# Mutations in a minibinder against a Salinimonas YqcC family protein

Target, a YqcC family protein from Salinimonas: MLYCAANYHQTIFCVPDKAFIQNQLTKIEQYLKQENLWSAKVPSDAAMSSATPFAADAMPFEQWLQFIYIPKMRDYLAQNDWVPDNMQVAPMAHEVFASNHLTLTHLLMTLDNLSRAKND

Starting minibinder: NSIKKLFFPSAQGFVEIDAGKLSKEEIKRKVEELERILEEFGDRYPSEIKEKIRDFIKILKNQ

Predicted complex (target, then binder):
Amino acid sequence: MLYCAANYHQTIFCVPDKAFIQNQLTKIEQYLKQENLWSAKVPSDAAMSSATPFAADAMPFEQWLQFIYIPKMRDYLAQNDWVPDNMQVAPMAHEVFASNHLTLTHLLMTLDNLSRAKND
Amino acid sequence: NSIKKLFFPSAQGFVEIDAGKLSKEEIKRKVEELERILEEFGDRYPSEIKEKIRDFIKILKNQ
């Protein structure tokens, strides 16, 4: 969802809010399901304990998105004003998928960009 | 406060690590862990992620 306002020149401008972020997460989930990247199997307890960035030692990137990123981002937004600072998830998507699944990479890039747009 | 909080996307989500709240032993273990990650798994990451890890190691070592 967007907050939209007009300035004194009658120009409409819109900025994202938490509802927009929730909708982006839903779009990522839907994409993973539509493209057969959604797993029916939960990662092992050991994999779910990985401290390595993106759990790259323990699970495929798309499973990290499904089992970690999406649920933890929803939890974070429930308890915080905005998204975590300075996310860089889209570079990892590009590393893993290259020119494949660019829709997914762009959805993640939008969230990364919003993590840098947080006001001072 | 000059110490920045860093978020690392691990299996535990967006873990906030405040370098100023770590003991000397925790800093040593975290540096060793991050250096091992770069050595063993660095080829799995784009340069942006590796540089973020290297920058955090520098912050930890300056504590």

None of these binders was made or assayed; all structures and binding effects are computational predictions.

## Trial 1: F7K/Q12L/I53T

F7K/Q12L/I53T was expected to weaken binding greatly relative to the starting design, which remained the reference. No reliable pose emerged. Binder F7 had rested against target Y76, P84 and D85, whereas binder Q12 and I53 only grazed the target. Lysine may have replaced the ring poorly, but the mutations could not be separated.

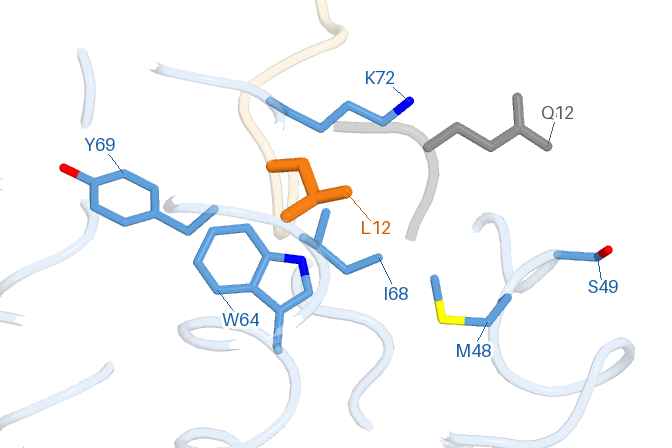
Q12L overlaid on the earlier pose near target M48, S49 and K72, with the old side chain gray, the new one orange and target residues blue. Throughout, dashed lines are the polar contacts of just the one model drawn; the text follows the consensus of the predictions, so the two can differ.

## Trial 2: E33Y/Y45W/K52D

As a result of E33Y/Y45W/K52D, predicted affinity fell sharply, and the pose became uncertain. Binder Y45 had hydrogen-bonded to the target P53 backbone, and binder K52 to the target N86 backbone. Tryptophan lacks the hydroxyl, and aspartate cannot donate to a carbonyl, so both bonds were plausibly forfeited. Binder E33 had been peripheral.

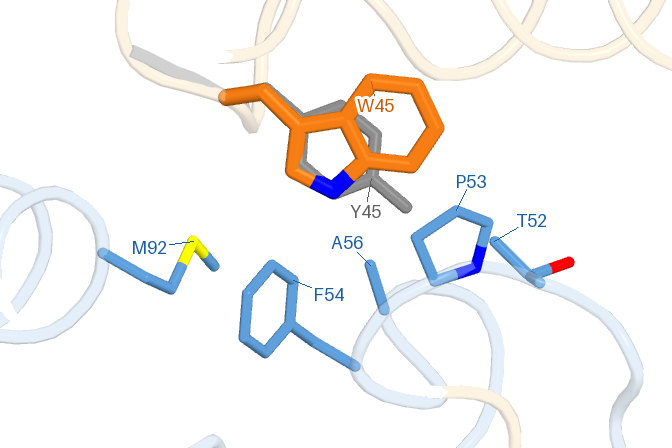
Y45W beside target P53, F54, A56 and M92.

## Trial 3: P9N/E48Y

The net prediction for P9N/E48Y was poorer binding. In the binder's first strand, N9 lost proline's backbone hydrogen bond with target F54 and its packing on target W64, suggesting that a polar side chain suited this aromatic patch badly. Binder Y48 gained hydrogen bonds to target Q88, but binder I49 lost contact with that residue.

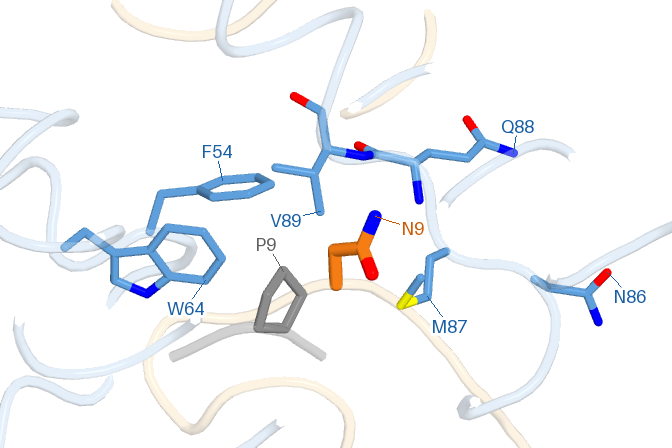
P9N near target F54 and W64.

## Trial 4: S10N/R44K/K52R

S10N/R44K/K52R was expected to improve binding, and this variant became the reference. Binder R52, in the second helix, kept the bond to the target N86 backbone and added packing and a hydrogen bond with target Q88, plausibly through its larger guanidinium group. Binder N10 preserved serine's contacts with target A51 and W64, while binder K44 packed on target A56 instead of bonding to its backbone.

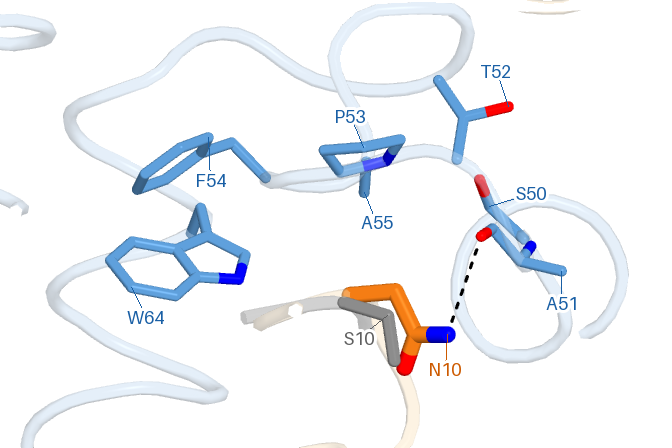
S10N near target A51 and W64.

## Trial 5: F7M/P9I

With F7M/P9I, predicted affinity roughly held, and neither mutation was retained. Binder M7 kept contact with target P84 but not M87. Binder I9 preserved the backbone bond with target F54 and packed on target W64 and Y69, although binder F14 lost contact with Y69. Gains and losses may have cancelled.

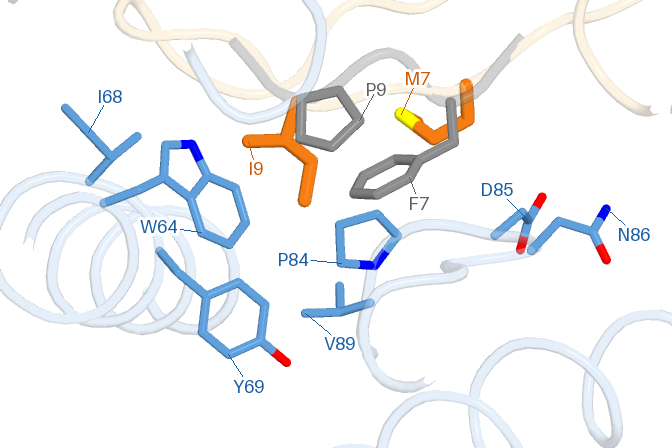
P9I and F7M near target W64, Y69 and P84.

## Trial 6: F8L/P46Y/R52T

For F8L/P46Y/R52T, the computed outcome was poorer binding. Binder L8 still packed on target P53. Tyrosine at binder loop position 46 gave up proline's contact with target P91, and binder Y45 lost its hold on target P53. Threonine at binder position 52 bonded to target Q88 but was probably too short to reach the target N86 backbone.

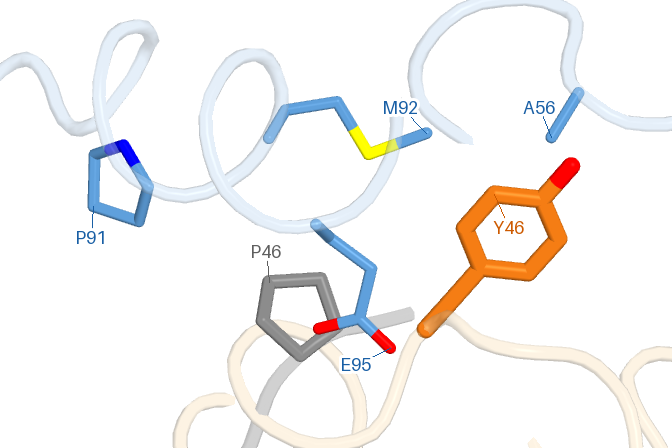
P46Y near target A56, P91, M92 and E95.

## Trial 7: Q12V/P46E

Q12V/P46E was expected to weaken binding considerably. In the reference, binder Q12 hydrogen-bonded to the target M48 backbone. Valine made no stable contact, and neighboring binder A11 lost its packing on target M48 and backbone bond with target S50, suggesting that glutamine had anchored this loop. Binder E46 lost contact with target M92 and placed an acid beside target E95.

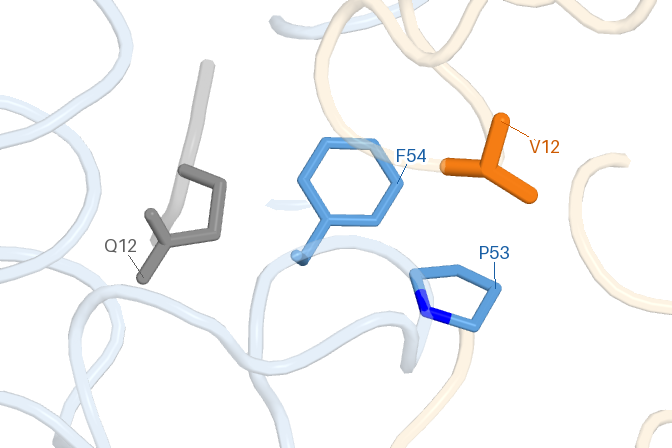
Q12V with target P53 and F54, the old binder overlaid on the new pose.

## Trial 8: Q12S/F41T/E48T

Following Q12S/F41T/E48T, predicted affinity decreased steeply, and the pose shifted. Binder S12 lost the bond to target M48, probably for lack of reach. In the first helix, binder T41 lost phenylalanine's contacts with target T52 and D57. Binder T48 packed on target P91 and M92, and binder K5 and L6 met target D85, evidently without compensating.

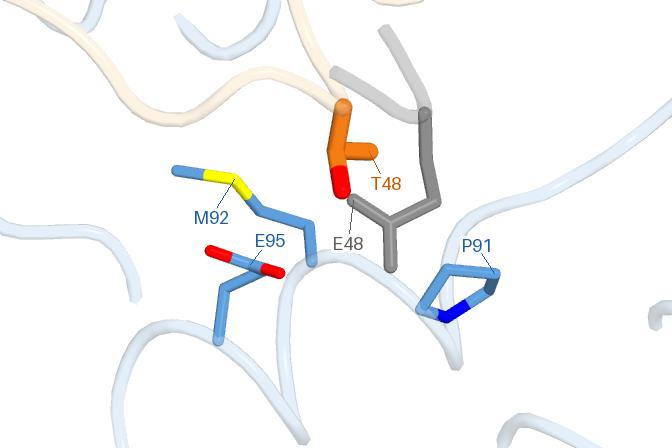
E48T near target P91, M92 and E95, the old binder overlaid on the new pose.

## Trial 9: F41N/I49R

The prediction for F41N/I49R was much poorer binding, with no dependable pose. Binder I49 had packed on target F54 and Q88, and a long, charged arginine probably fitted badly against that aromatic ring. The ring of binder F41, which had covered target T52 and D57, was removed too.

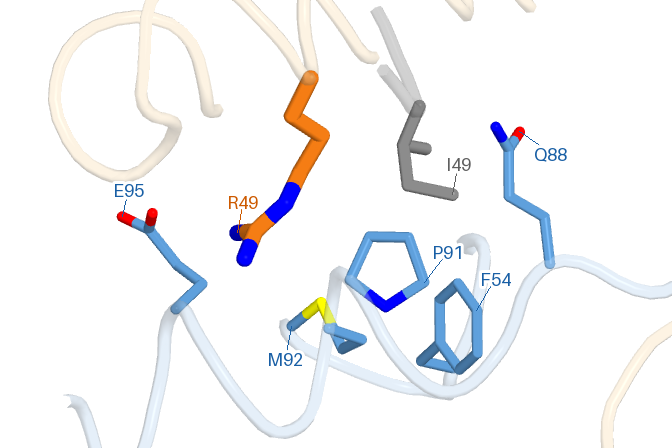
I49R overlaid on the earlier pose near target F54, Q88 and P91.

## Trial 10: K44Q/E48K

K44Q/E48K was expected to weaken binding markedly. Binder Q44 only brushed target A56, where lysine had packed, while binder K48 retained contact with target P91. Binder R52 lost its bond to target Q88, perhaps repelled by the new lysine one helical turn away. These modest changes did not fully explain so large a decline.

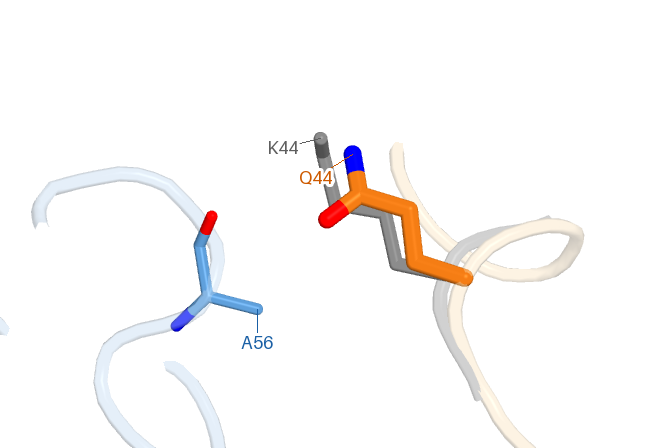
K44Q beside target A56.

## Trial 11: P46S/R52M

As a result of P46S/R52M, computed affinity dropped substantially. Binder S46 hydrogen-bonded to target E95 but abandoned proline's packing on target P91 and M92. Binder M52 still lay against target Q88 but, lacking a side-chain donor, bonded to neither it nor target N86. Each site apparently received the wrong kind of chemistry for its old contacts.

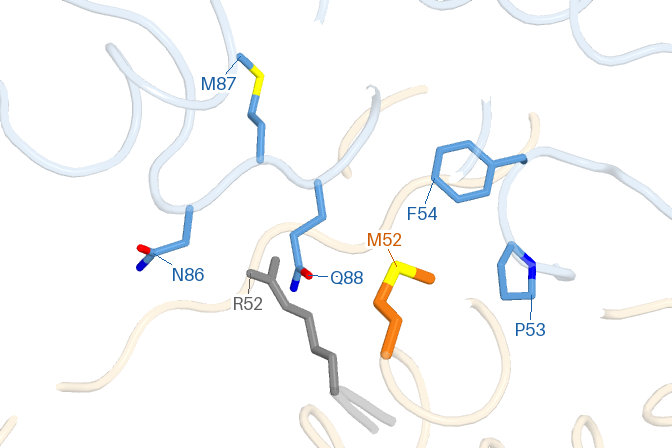
R52M near target N86, M87 and Q88.

## Trial 12: F7L/A11Q/P46L

For F7L/A11Q/P46L, the forecast was far poorer binding, and no trustworthy pose was found. Binder A11 had sat against target M48 and S50, close enough for backbone pairing with S50, so glutamine may have crowded the site. The ring of binder F7 and the rigidity of binder P46 were lost simultaneously.

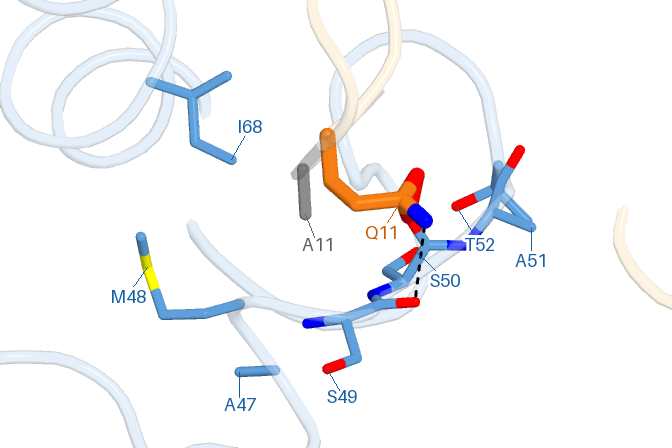
A11Q near target M48, S49 and S50.

## Trial 13: P9A/Y45L

P9A/Y45L was expected to improve binding, and both mutations entered the reference. Binder A9 kept the backbone bond with target F54 and packing on target W64. Binder L45 touched only target P53, giving up tyrosine's hydrogen bond and its packing on target F54, A56 and M92. The contacts did not explain the gain; smaller side chains may have let the surfaces settle together.

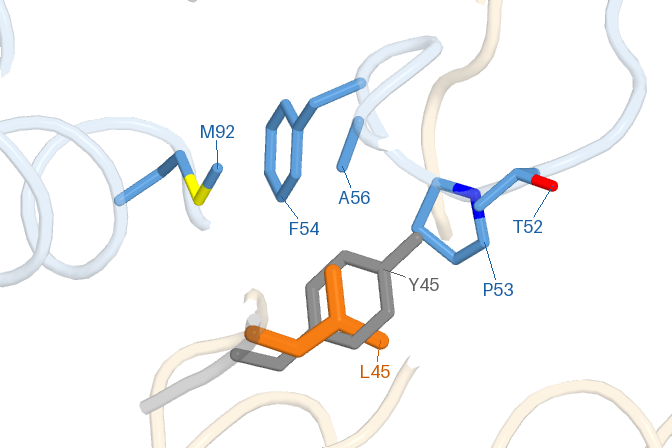
Y45L near target P53, F54, A56 and M92.

## Trial 14: Q12D/F41Y

With Q12D/F41Y, predicted affinity decreased sharply. Binder Y41 preserved the packing on target T52 and D57, making position 12 the likelier cause. Binder D12, shorter than glutamine and unable to donate a side-chain hydrogen bond, lost the link to the target M48 backbone. Nearby, binder N10 lost the bond it had by then formed to the target A51 backbone.

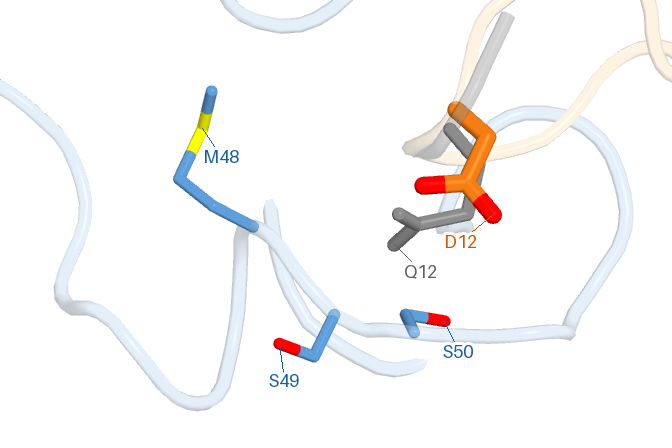
Q12D near target M48, S49 and S50.

## Trial 15: F14G/K44Y/I49S

The computed result of F14G/K44Y/I49S was much poorer binding, without a credible pose. Binder F14, on the second strand, had nestled among target Y69, K72, M73, P84 and M87, and glycine would leave that largely hydrophobic site empty. Serine at binder position 49 removed further nonpolar surface opposite target F54, and tyrosine replaced the lysine that had packed on target A56.

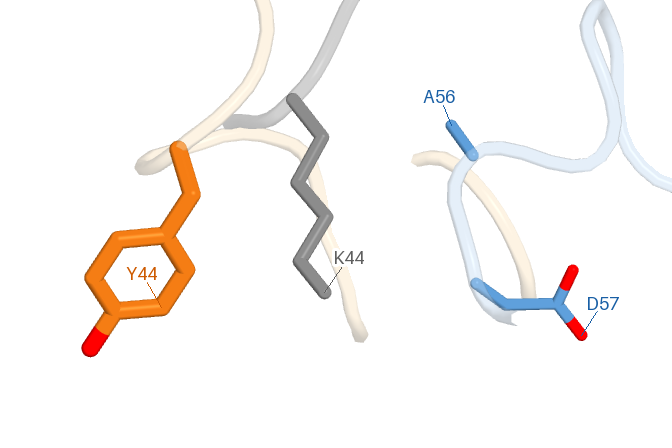
K44Y overlaid on the earlier pose near target A56 and D57.

## Trial 16: N10A/F14L/I37L

N10A/F14L/I37L was expected to weaken binding severely, and the pose was again unresolved. Alanine removed the amide with which binder N10 had bonded to the target A51 backbone. Leucine may have filled the site of binder F14 less well than a flat ring, and could have altered the packing of binder I37 on target P53.

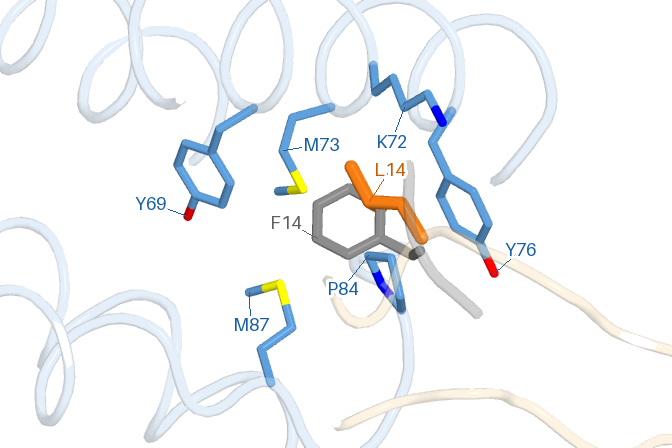
F14L among target Y69, K72, M73, P84 and M87.

## Trial 17: F7V/A11E/E48R

As a result of F7V/A11E/E48R, predicted affinity fell steeply, leaving no convincing pose. Like glutamine earlier, glutamate may have been too large for the place of binder A11 against target M48 and S50. Binder F7 had packed on target D85 and N86, and binder E48 on target P91, so their replacement could also have contributed.

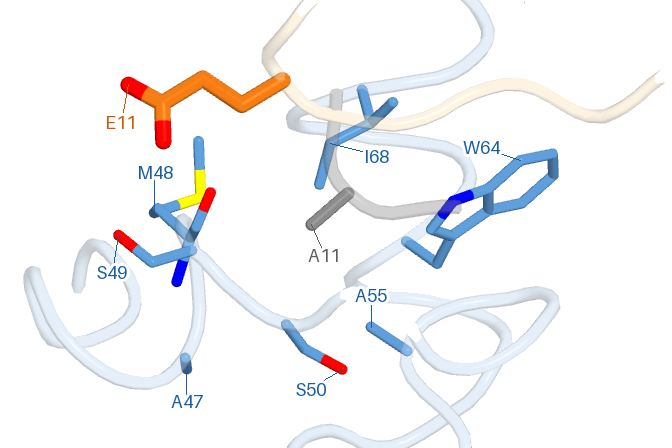
A11E overlaid on the earlier pose near target M48, S49 and S50.

## Trial 18: F7H/F41D/E48S

The net prediction for F7H/F41D/E48S was improved binding, and the variant became the reference. Binder H7 kept a ring against target D85 and N86. Binder D41 added a hydrogen bond to target T52, despite lying near the like charge of target D57, and binder S48 bonded to target Q88. These bonds may have outweighed the loss of those between binder A11 and target S50 and between binder R52 and target Q88.

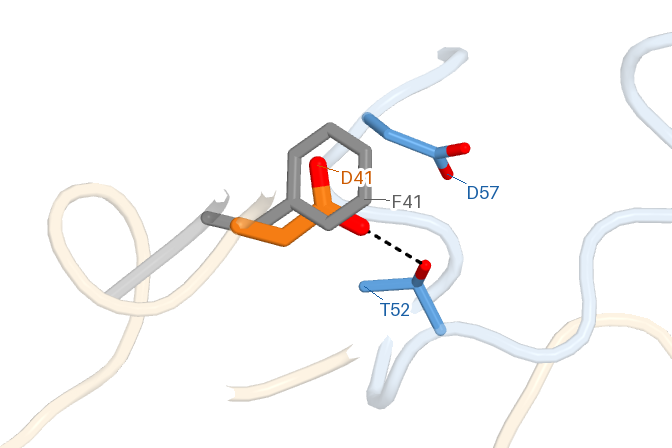
F41D beside target T52 and D57.

## Final design

The best design carried F7H/P9A/S10N/F41D/R44K/Y45L/E48S/K52R. It had a confidently modelled interface and was predicted to bind far better than the starting design.

Final sequence: NSIKKLHFANAQGFVEIDAGKLSKEEIKRKVEELERILEEDGDKLPSSIKERIRDFIKILKNQ

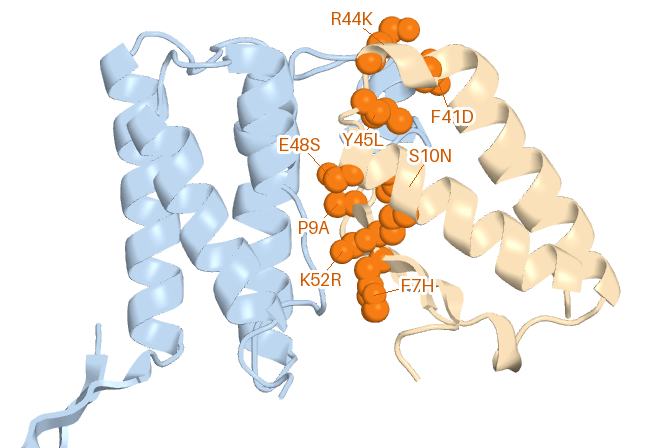
The final complex, with the target pale blue, the binder pale orange and side chains differing from the start as orange spheres.

## What the predictions favored

Because mutations always came in groups, these preferences are inferences. In the binder's strands and connecting loop, the predictions favored phenylalanine at 14 for the hydrophobic site around target Y69, M73 and M87, and a small nonpolar residue at 9, against target W64 and backbone-paired with F54. They also favored alanine at 11 and amides at 10 and 12, which bonded to the target backbone from M48 to A51. Histidine at 7 suited target D85 and N86.

Binder F8, I37, L45 and I49 provided nonpolar cover for target P53, with I49 also meeting target F54, while binder P46 rested on target P91 and M92. Polar contacts completed the interface: binder D41 with target T52, binder K44 with target A56 and D57, binder S48 with target Q88, and binder R52 with the target N86 backbone.

The predictions argued against enlarging binder A11, shrinking F14, making I49 polar, replacing Q12 or P46, or putting a short or nonpolar side chain at 52. Every variant with such a change had weaker predicted binding.